Side-chain substitutions in a minibinder against an archaeal YokE-like PH domain-containing protein

Sequence of the target, a YokE-like PH domain-containing protein: MVKKDYKKICDEIAAISPYIRFVGVIGESGDLLAYRRRDDLVPLLNAKNTQYQFSHIAIKTDLEGFFDKNLGEIEFVWEERKKVQTISFAIKKERVWISIDKKVIRSEMLRIIDSCLPIVKKYS

Sequence of the 72-residue starting binder: GISEEEVRELKELAIKSLARFLAKEGGISVAEAERIVRRWARENADFVRSVLQNSPGDPEPLMFGLLAWVSR

Co-folded model of the target and the binder:
């Protein structure tokens, strides 16, 4: 992915649903390369813990890549938490991380994932 | 279980990934961070092996262990 594509993927993904809270492109070092945030968003994490979470995602993704030779690369990861849902996609060195309102039902989550996959593949 | 060779491969992935993390946290080069992480992994070899054997996809014990060691 080239640098100017980072913001484009964030904007395209954010358009999929009004319930998308945040879209970020996370570098292999855990740095936030671009983002789109919903304007009315009240953050669930402070800035320090947000940065820590991005570092955690980057390292976890690297370690899980150990299994790629036997299982193939991860296409997406979906986490269902008590207060929020998240989806991430691995693109070589980058990760697209998406935060979504908890109230979104699972069928709509699957629609969002299916809409994200061609966008992610376009920028791979 | 993970073979001894697979543990070594996973350990190399962990060292490289933690080096990028430490470089960012400490404002130092990736090369310098990697030297620090390799020293930590040698001095804490049993802990690192245990984490990788028991929780190969979980970055948290390694991140906390490294940060605590660096801060001592």
């Amino acid at each position: 992915m080239v640098k100017k594509d980072y913001k484009k993927i964030c904007d395209e993904i954010a358009a999929i649903s009004p319930y998308i809270r945040f879209v970020g492109v996370i570098g292999e070092s855990g740095d936030l390369l671009a983002y789109r945030r919903r304007d009315d968003l009240v953050p669930l994490l402070n800035a320090k813990n947000t940065q820590y979470q991005f570092s955690h995602i980057a390292i976890k993704t690297d370690l899980e890549g150990f299994f790629d030779k036997n299982l193939g690369e991860i296409e997406f990861v979906w986490e269902e938490r008590k207060k929020v849902q998240t989806i991430s996609f691995a693109i070589k060195k980058e990760r697209v991380w998406i935060s979504i309102d908890k109230k979104v039902i699972r069928s709509e989550m699957l629609r969002i994932i299916d809409s994200c996959l061609p966008i992610v593949k376009k920028y791979s | 279980g993970i073979s001894e060779e697979e543990v070594r491969e996973l350990k190399e992935l962990a060292i490289k990934s933690l080096a990028r993390f430490l470089a960012k946290e400490g404002g130092i080069s990736v090369a310098e961070a990697e030297r620090i992480v390799r020293r930590w992994a040698r001095e804490n070899a049993d802990f690192v092996r245990s984490v990788l054997q028991n929780s190969p996809g979980d970055p948290e014990p390694l991140m906390f262990g490294l940060l605590a060691w660096v801060s001592r």

The site on the target was mostly helical. It offered the aromatic and aliphatic side chains of Tyr52, Ile59, Leu63, Phe66 and Phe67 among the charges of Lys60, Asp62, Glu64 and Lys69, while a loop added Glu28, Ser29 and Asp31. The binder met this surface with helix 1, helix 3 and the loop preceding helix 3.

Nothing was measured: all structures and effects on binding were computed. Each variant was compared with the parent sequence, the best design up to that point.

1. E6F placed an aromatic ring in binder helix 1, where Glu6 had rested against target Phe66. Predicted affinity was essentially unchanged, and the parent sequence was retained. The ring reached both Phe66 and Phe67 of the target, with no evident benefit.

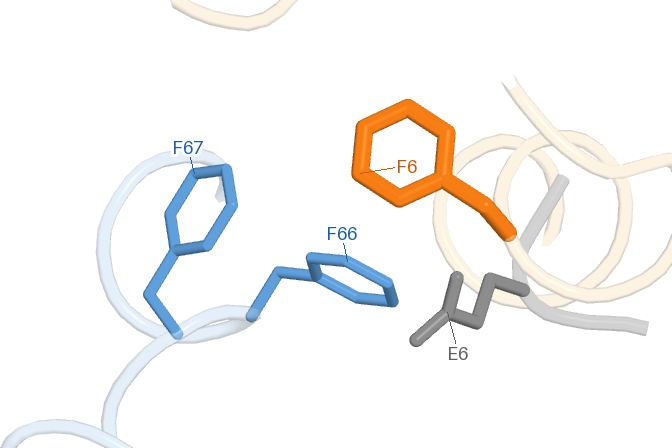
E6F beside target Phe66 and Phe67, with the old side chain gray, the new one orange and target residues blue. Each close-up shows one of several predicted models, with close polar atoms joined by dashes; the text counts only contacts that most of the models share.

2. R20S shortened Arg20 of helix 1, which formed salt bridges with target Glu28 and Asp62. The variant was predicted to bind worse and was set aside. It could not be placed reliably on the target, plausibly because a short, neutral serine cannot span two carboxylates.

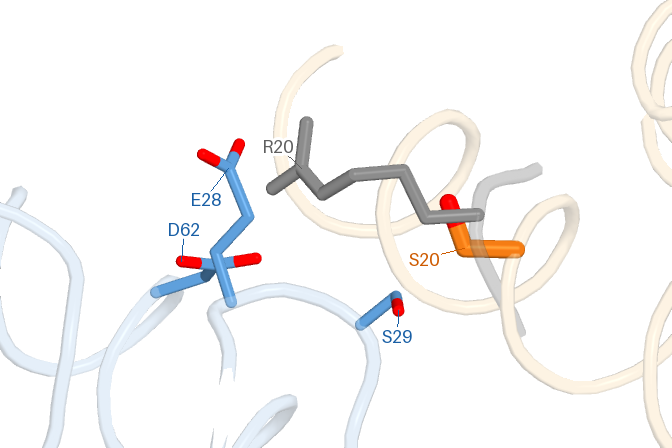
R20S with target Glu28, Ser29 and Asp62.

3. A14Y enlarged a helix 1 alanine that only grazed target Leu63. Predicted affinity fell, so alanine stayed. No dependable model of the complex emerged, but there may have been too little room for a tyrosine ring.

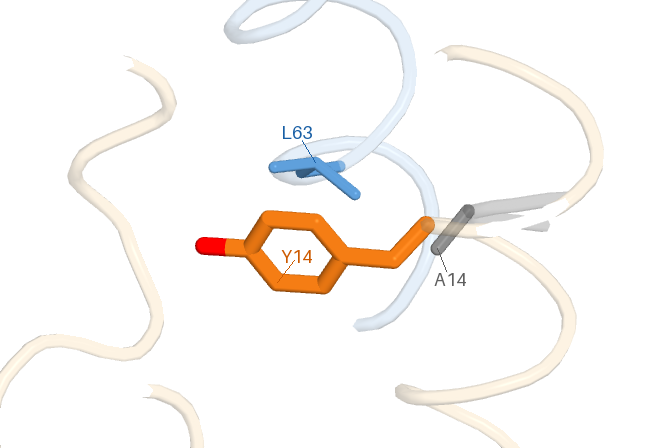
A14Y next to target Leu63.

4. F21Q put a polar amide in place of the helix 1 ring that lay against target Ser55 and Ile59. The mutation was computed to be unfavorable and was dropped. The binding geometry became uncertain; a likely cost was the loss of nonpolar cover over Ile59.

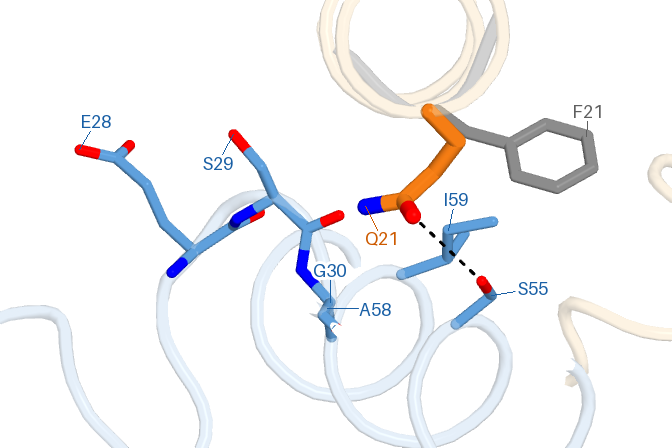
F21Q near target Ser55, Ala58 and Ile59.

5. F21I replaced the same ring, on target Ser55 and Ile59, with a branched aliphatic group. It too came out behind in the prediction, with no well-defined placement, and phenylalanine remained. Taken with F21Q, this suggested that the ring's size and flat shape mattered beyond hydrophobicity alone.

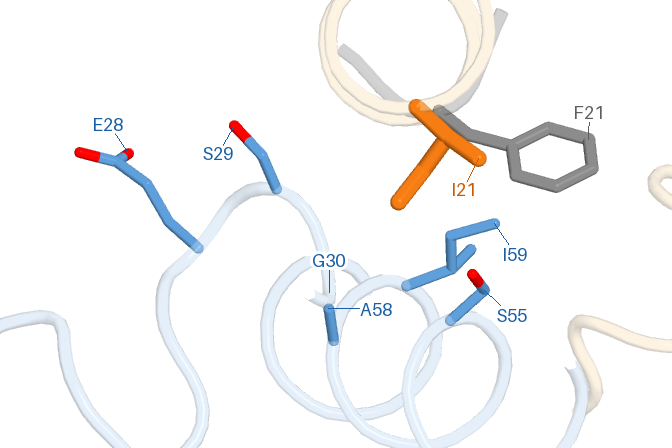
F21I near target Ser55, Ala58 and Ile59.

6. S17I removed the helix 1 hydroxyl that hydrogen-bonded to target Asp62. The change was predicted to impair binding and was not kept. Its contacts could not be assigned, although isoleucine would presumably forfeit the bond and press nonpolar bulk against a charge.

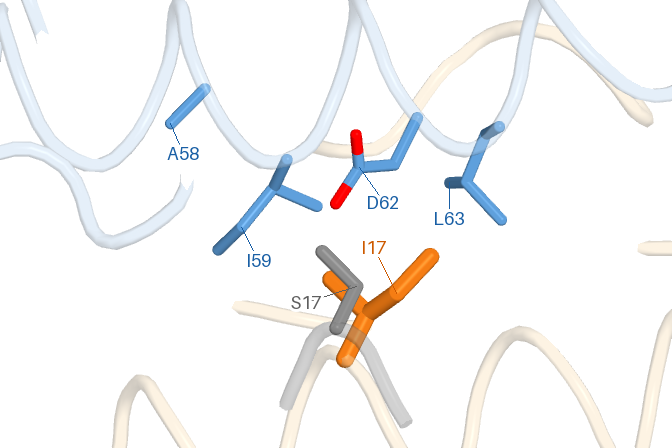
S17I among target Ala58, Ile59, Asp62 and Leu63.

7. L18I moved the branch point of a helix 1 leucine in marginal contact with target Ile59. Predicted affinity fell, and leucine was retained. The complex was poorly defined, and so faint an original contact explained little; isoleucine's lower helix propensity may have contributed.

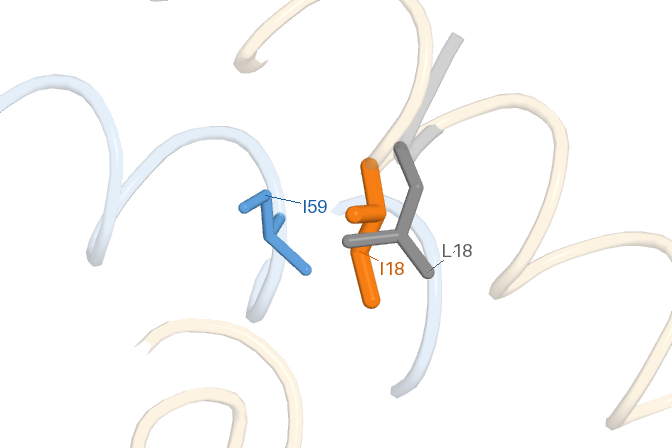
L18I beside target Ile59.

8. P59A substituted alanine for the helix 3 proline nestled against target His56, Ile59 and Lys60. The prediction put it about level with the parent sequence, which stayed in place. Alanine held Ile59 and Lys60 but lost His56. Elsewhere, binder Arg20 parted from target Glu28 while binder Leu67 met target Tyr52, so gains and losses may have cancelled.

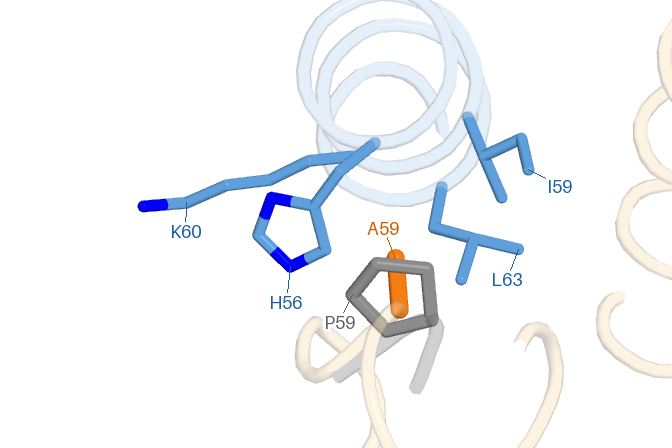
P59A with target His56, Ile59, Lys60 and Leu63.

9. L13F+P56I+D58L altered helix 1 and the binder loop together. Leu13 had contacted target Phe66, Pro56 had leaned on target Phe67, and Asp58 had skimmed target His56 and Leu63. The combination was predicted to bind worse and was discarded. No trustworthy arrangement was found; crowding or a reshaped loop was possible, but no single mutation could be blamed.

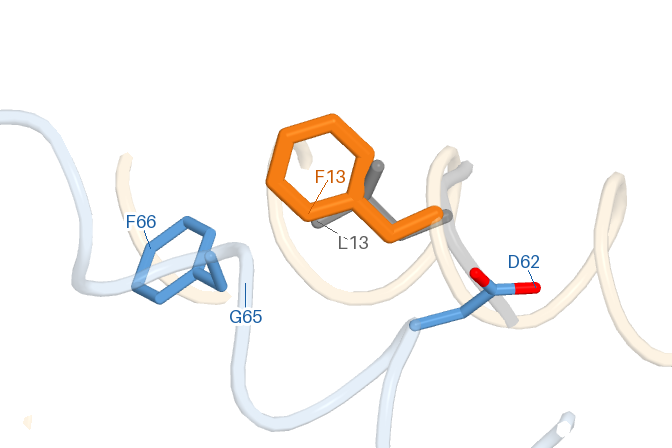
L13F near target Asp62, Gly65 and Phe66.

10. F64M exchanged the helix 3 phenylalanine that abutted target Tyr52 for a flexible methionine. Predicted affinity rose, and this variant became the parent sequence. Met64 scarcely reached Tyr52, but binder Glu60 now formed a hydrogen bond with it. Removing the ring may have made room for that polar contact.

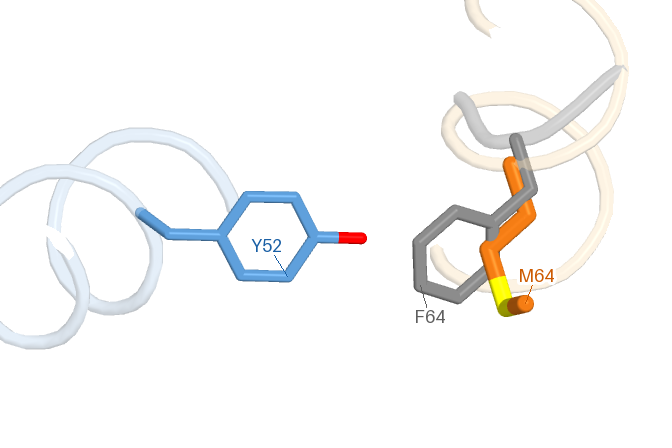
F64M beside target Tyr52.

11. E6D+L18K+R20E changed three helix 1 residues: Glu6 on target Phe66, Leu18 at the fringe of target Ile59, and Arg20, which touched target Ser29 and paired with Glu28 and Asp62. The variant came out far behind in the prediction and was rejected. It had no convincing bound position. Repulsion between the new Glu20 and the target's acids was a likely contributor, though its effect was not isolated.

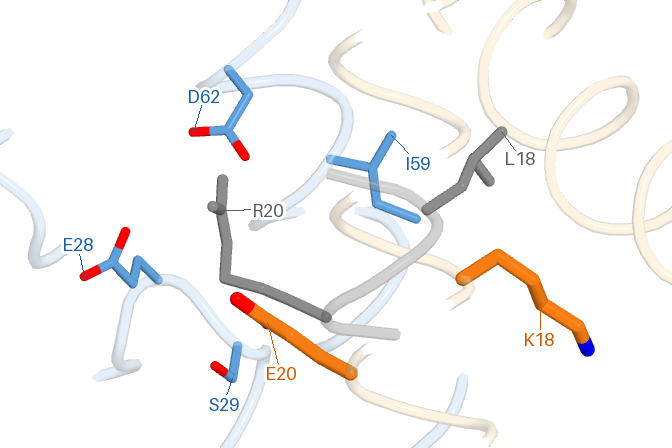
L18K+R20E superimposed on the parent's bound position, with target Glu28, Ser29, Ile59 and Asp62.

12. L13K introduced a charge where Leu13 of helix 1 lay on target Phe66. Predicted affinity fell sharply, so leucine stayed. The variant's placement was unresolved, but lysine probably disrupted a nonpolar contact, where burying its charge would be costly.

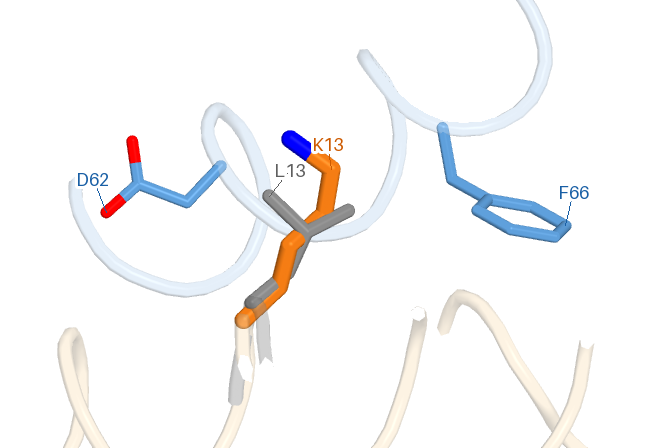
L13K with target Asp62 and Phe66.

13. P59Q put glutamine at the helix 3 position facing target His56, Ile59 and Lys60. It was computed to be unfavorable, and proline was kept. Glutamine preserved those contacts and hydrogen-bonded to His56, and binder Phe21 reached target Tyr52. However, binder Glu60 lost its hydrogen bond to Tyr52, which may have outweighed the additions.

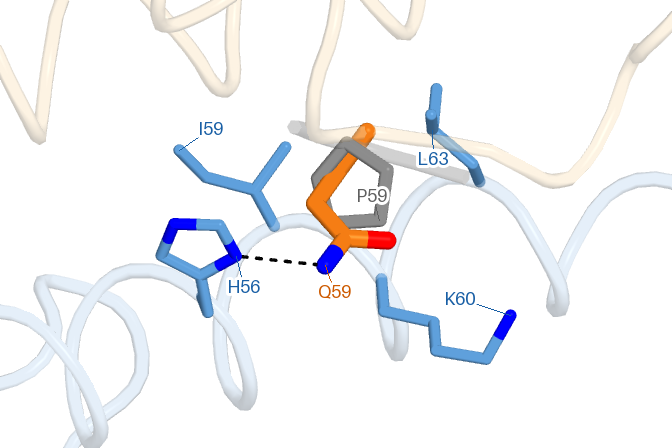
P59Q among target His56, Ile59, Lys60 and Leu63.

14. I2L changed a residue in the binder's N-terminal loop that had no persistent contact with the target. The mutation was predicted to improve binding and joined F64M in the parent sequence. Leu2 brushed target Phe66 and Phe67, and the distant binder Lys24 gained a salt bridge with target Asp31. Either could have helped, though the contacts did not show how the two were linked.

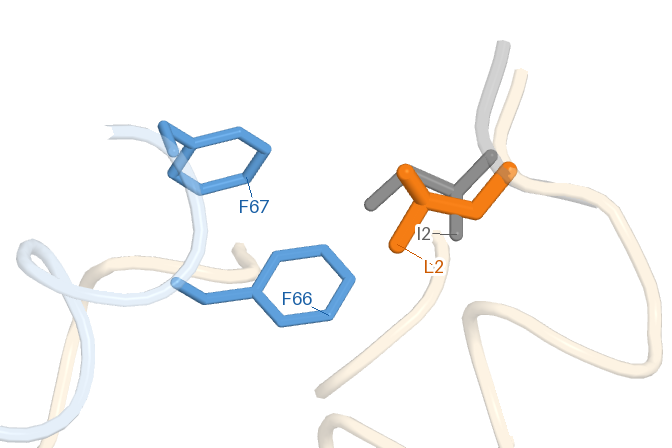
I2L near target Phe66 and Phe67.

15. E6L set an aliphatic side chain in helix 1 where Glu6 met target Phe66. This variant was predicted to bind far worse and was not carried forward. Leucine still lay against Phe66, leaving the result unexplained by contacts. Loss of charge alone seemed insufficient, since E6F had been neutral, albeit in an earlier parent sequence.

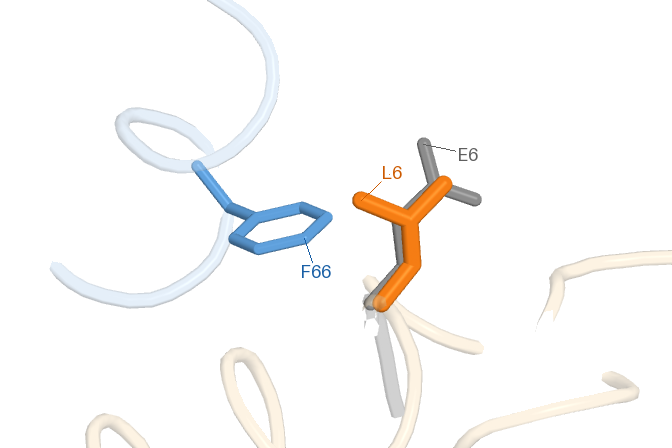
E6L beside target Phe66.

16. E9F replaced another helix 1 glutamate adjoining target Phe66. It was computed to be strongly unfavorable, and glutamate remained. The ring kept the Phe66 contact, while binder Phe21 gained contact with target Tyr52 and binder Arg20 lost its packing against target Glu28. The helix may have shifted, but these changes hardly accounted for so large an effect.

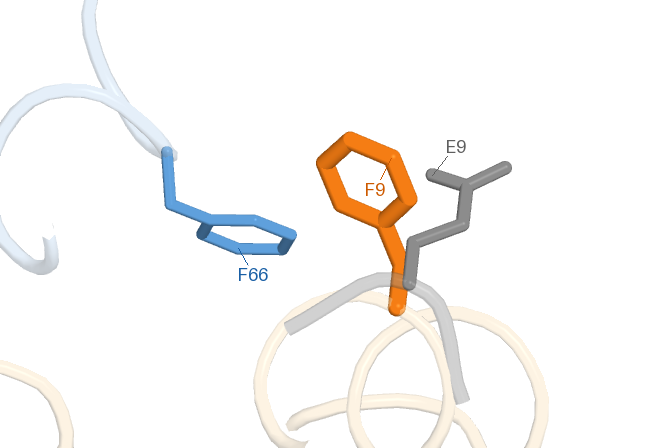
E9F beside target Phe66.

17. L10F+S17F+G57E added two rings to helix 1 and an acid to the binder loop. Leu10 had touched target Phe66; Ser17 had contacted target Ile59 and hydrogen-bonded to Asp62; Gly57 had lightly met target Lys60, Leu63 and Glu64. Predicted affinity fell steeply, and none of the mutations was kept. No reliable complex was obtained. Excess bulk at position 17 would agree with S17I, although the other mutations may have shared responsibility.

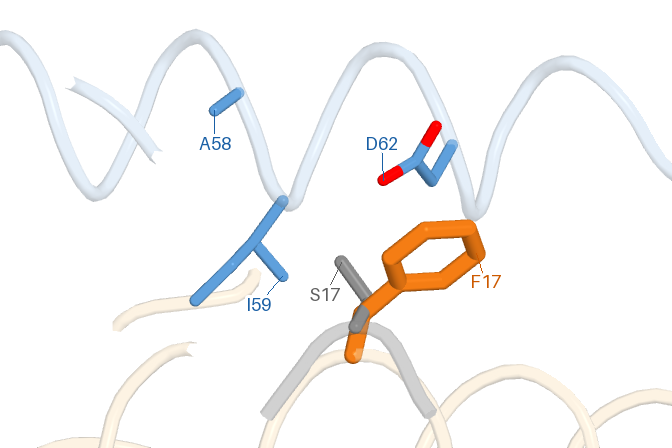
S17F with target Ala58, Ile59 and Asp62.

18. G26E+G57D+M64R introduced three charges into the binder. Gly26 of helix 1 had no lasting target contact, loop Gly57 grazed target Lys60, Leu63 and Glu64, and Met64 of helix 3 just reached target Tyr52. The variant came out ahead in the prediction and became the parent sequence. Asp57 made a backbone hydrogen bond with target Lys60, despite lying near the like charge of target Glu64. Glu26 remained off the interface, and Arg64 only skimmed Tyr52. The new bond may have helped, as may replacing a helical glycine, but the contributions could not be separated.

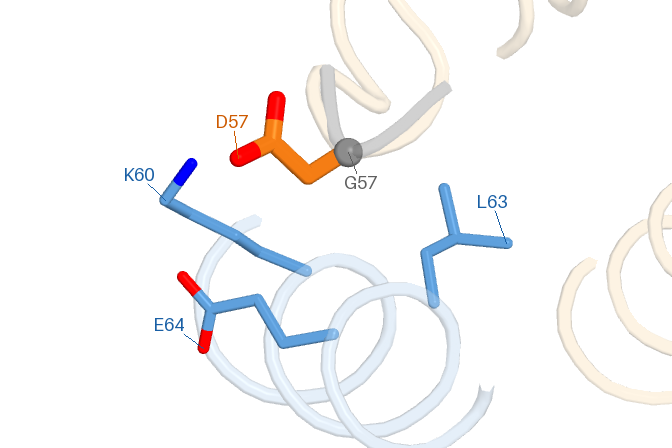
G57D with target Lys60, Leu63 and Glu64.

The best design overall carried I2L+G26E+G57D+F64R relative to the start. It was predicted to bind far better than the starting binder, and its interface was modelled with confidence.

Final sequence: GLSEEEVRELKELAIKSLARFLAKEEGISVAEAERIVRRWARENADFVRSVLQNSPDDPEPLMRGLLAWVSR

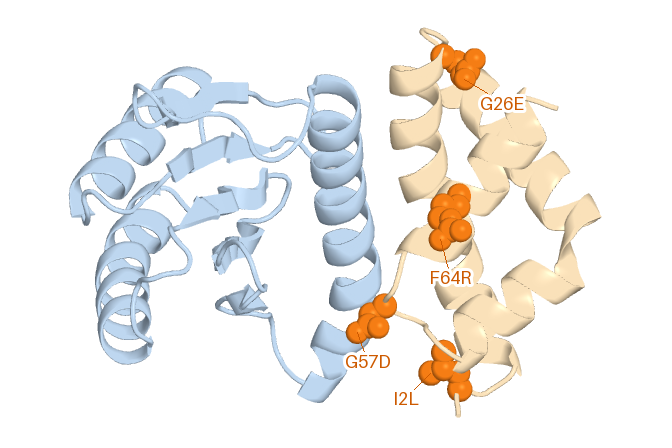
The whole final complex, with the target pale blue, the binder pale orange and side chains that differ from the start as orange spheres.

For this target, the predictions favor a binder that covers the nonpolar surface and supplies partners for the neighboring acids. Binder Leu10 and Leu13 lie on target Phe66, Pro56 on target Phe67, and the ring of Phe21 on target Ser55 and Ile59. Target Asp62 is best served by a small hydrogen-bond donor at binder position 17 and an arginine at 20, while binder Lys24 pairs with target Asp31. In helix 3, a compact proline or alanine at 59 and methionine at 63 cover the area around target Ile59, and Glu60 hydrogen-bonds to target Tyr52. Leucine at binder position 2 and a flexible side chain at 64 are also favored, with Glu26, Asp57 and Arg64 supported only as a set.

The predictions argue against bulk at binder positions 14 and 17, lysine at 13, isoleucine at 18, glutamine at 59, and giving up Arg20 or Phe21. They also discourage adding hydrophobic groups merely because target Phe66 is close: such replacements of binder Glu6 or Glu9 were computed to be neutral at best and otherwise strongly unfavorable.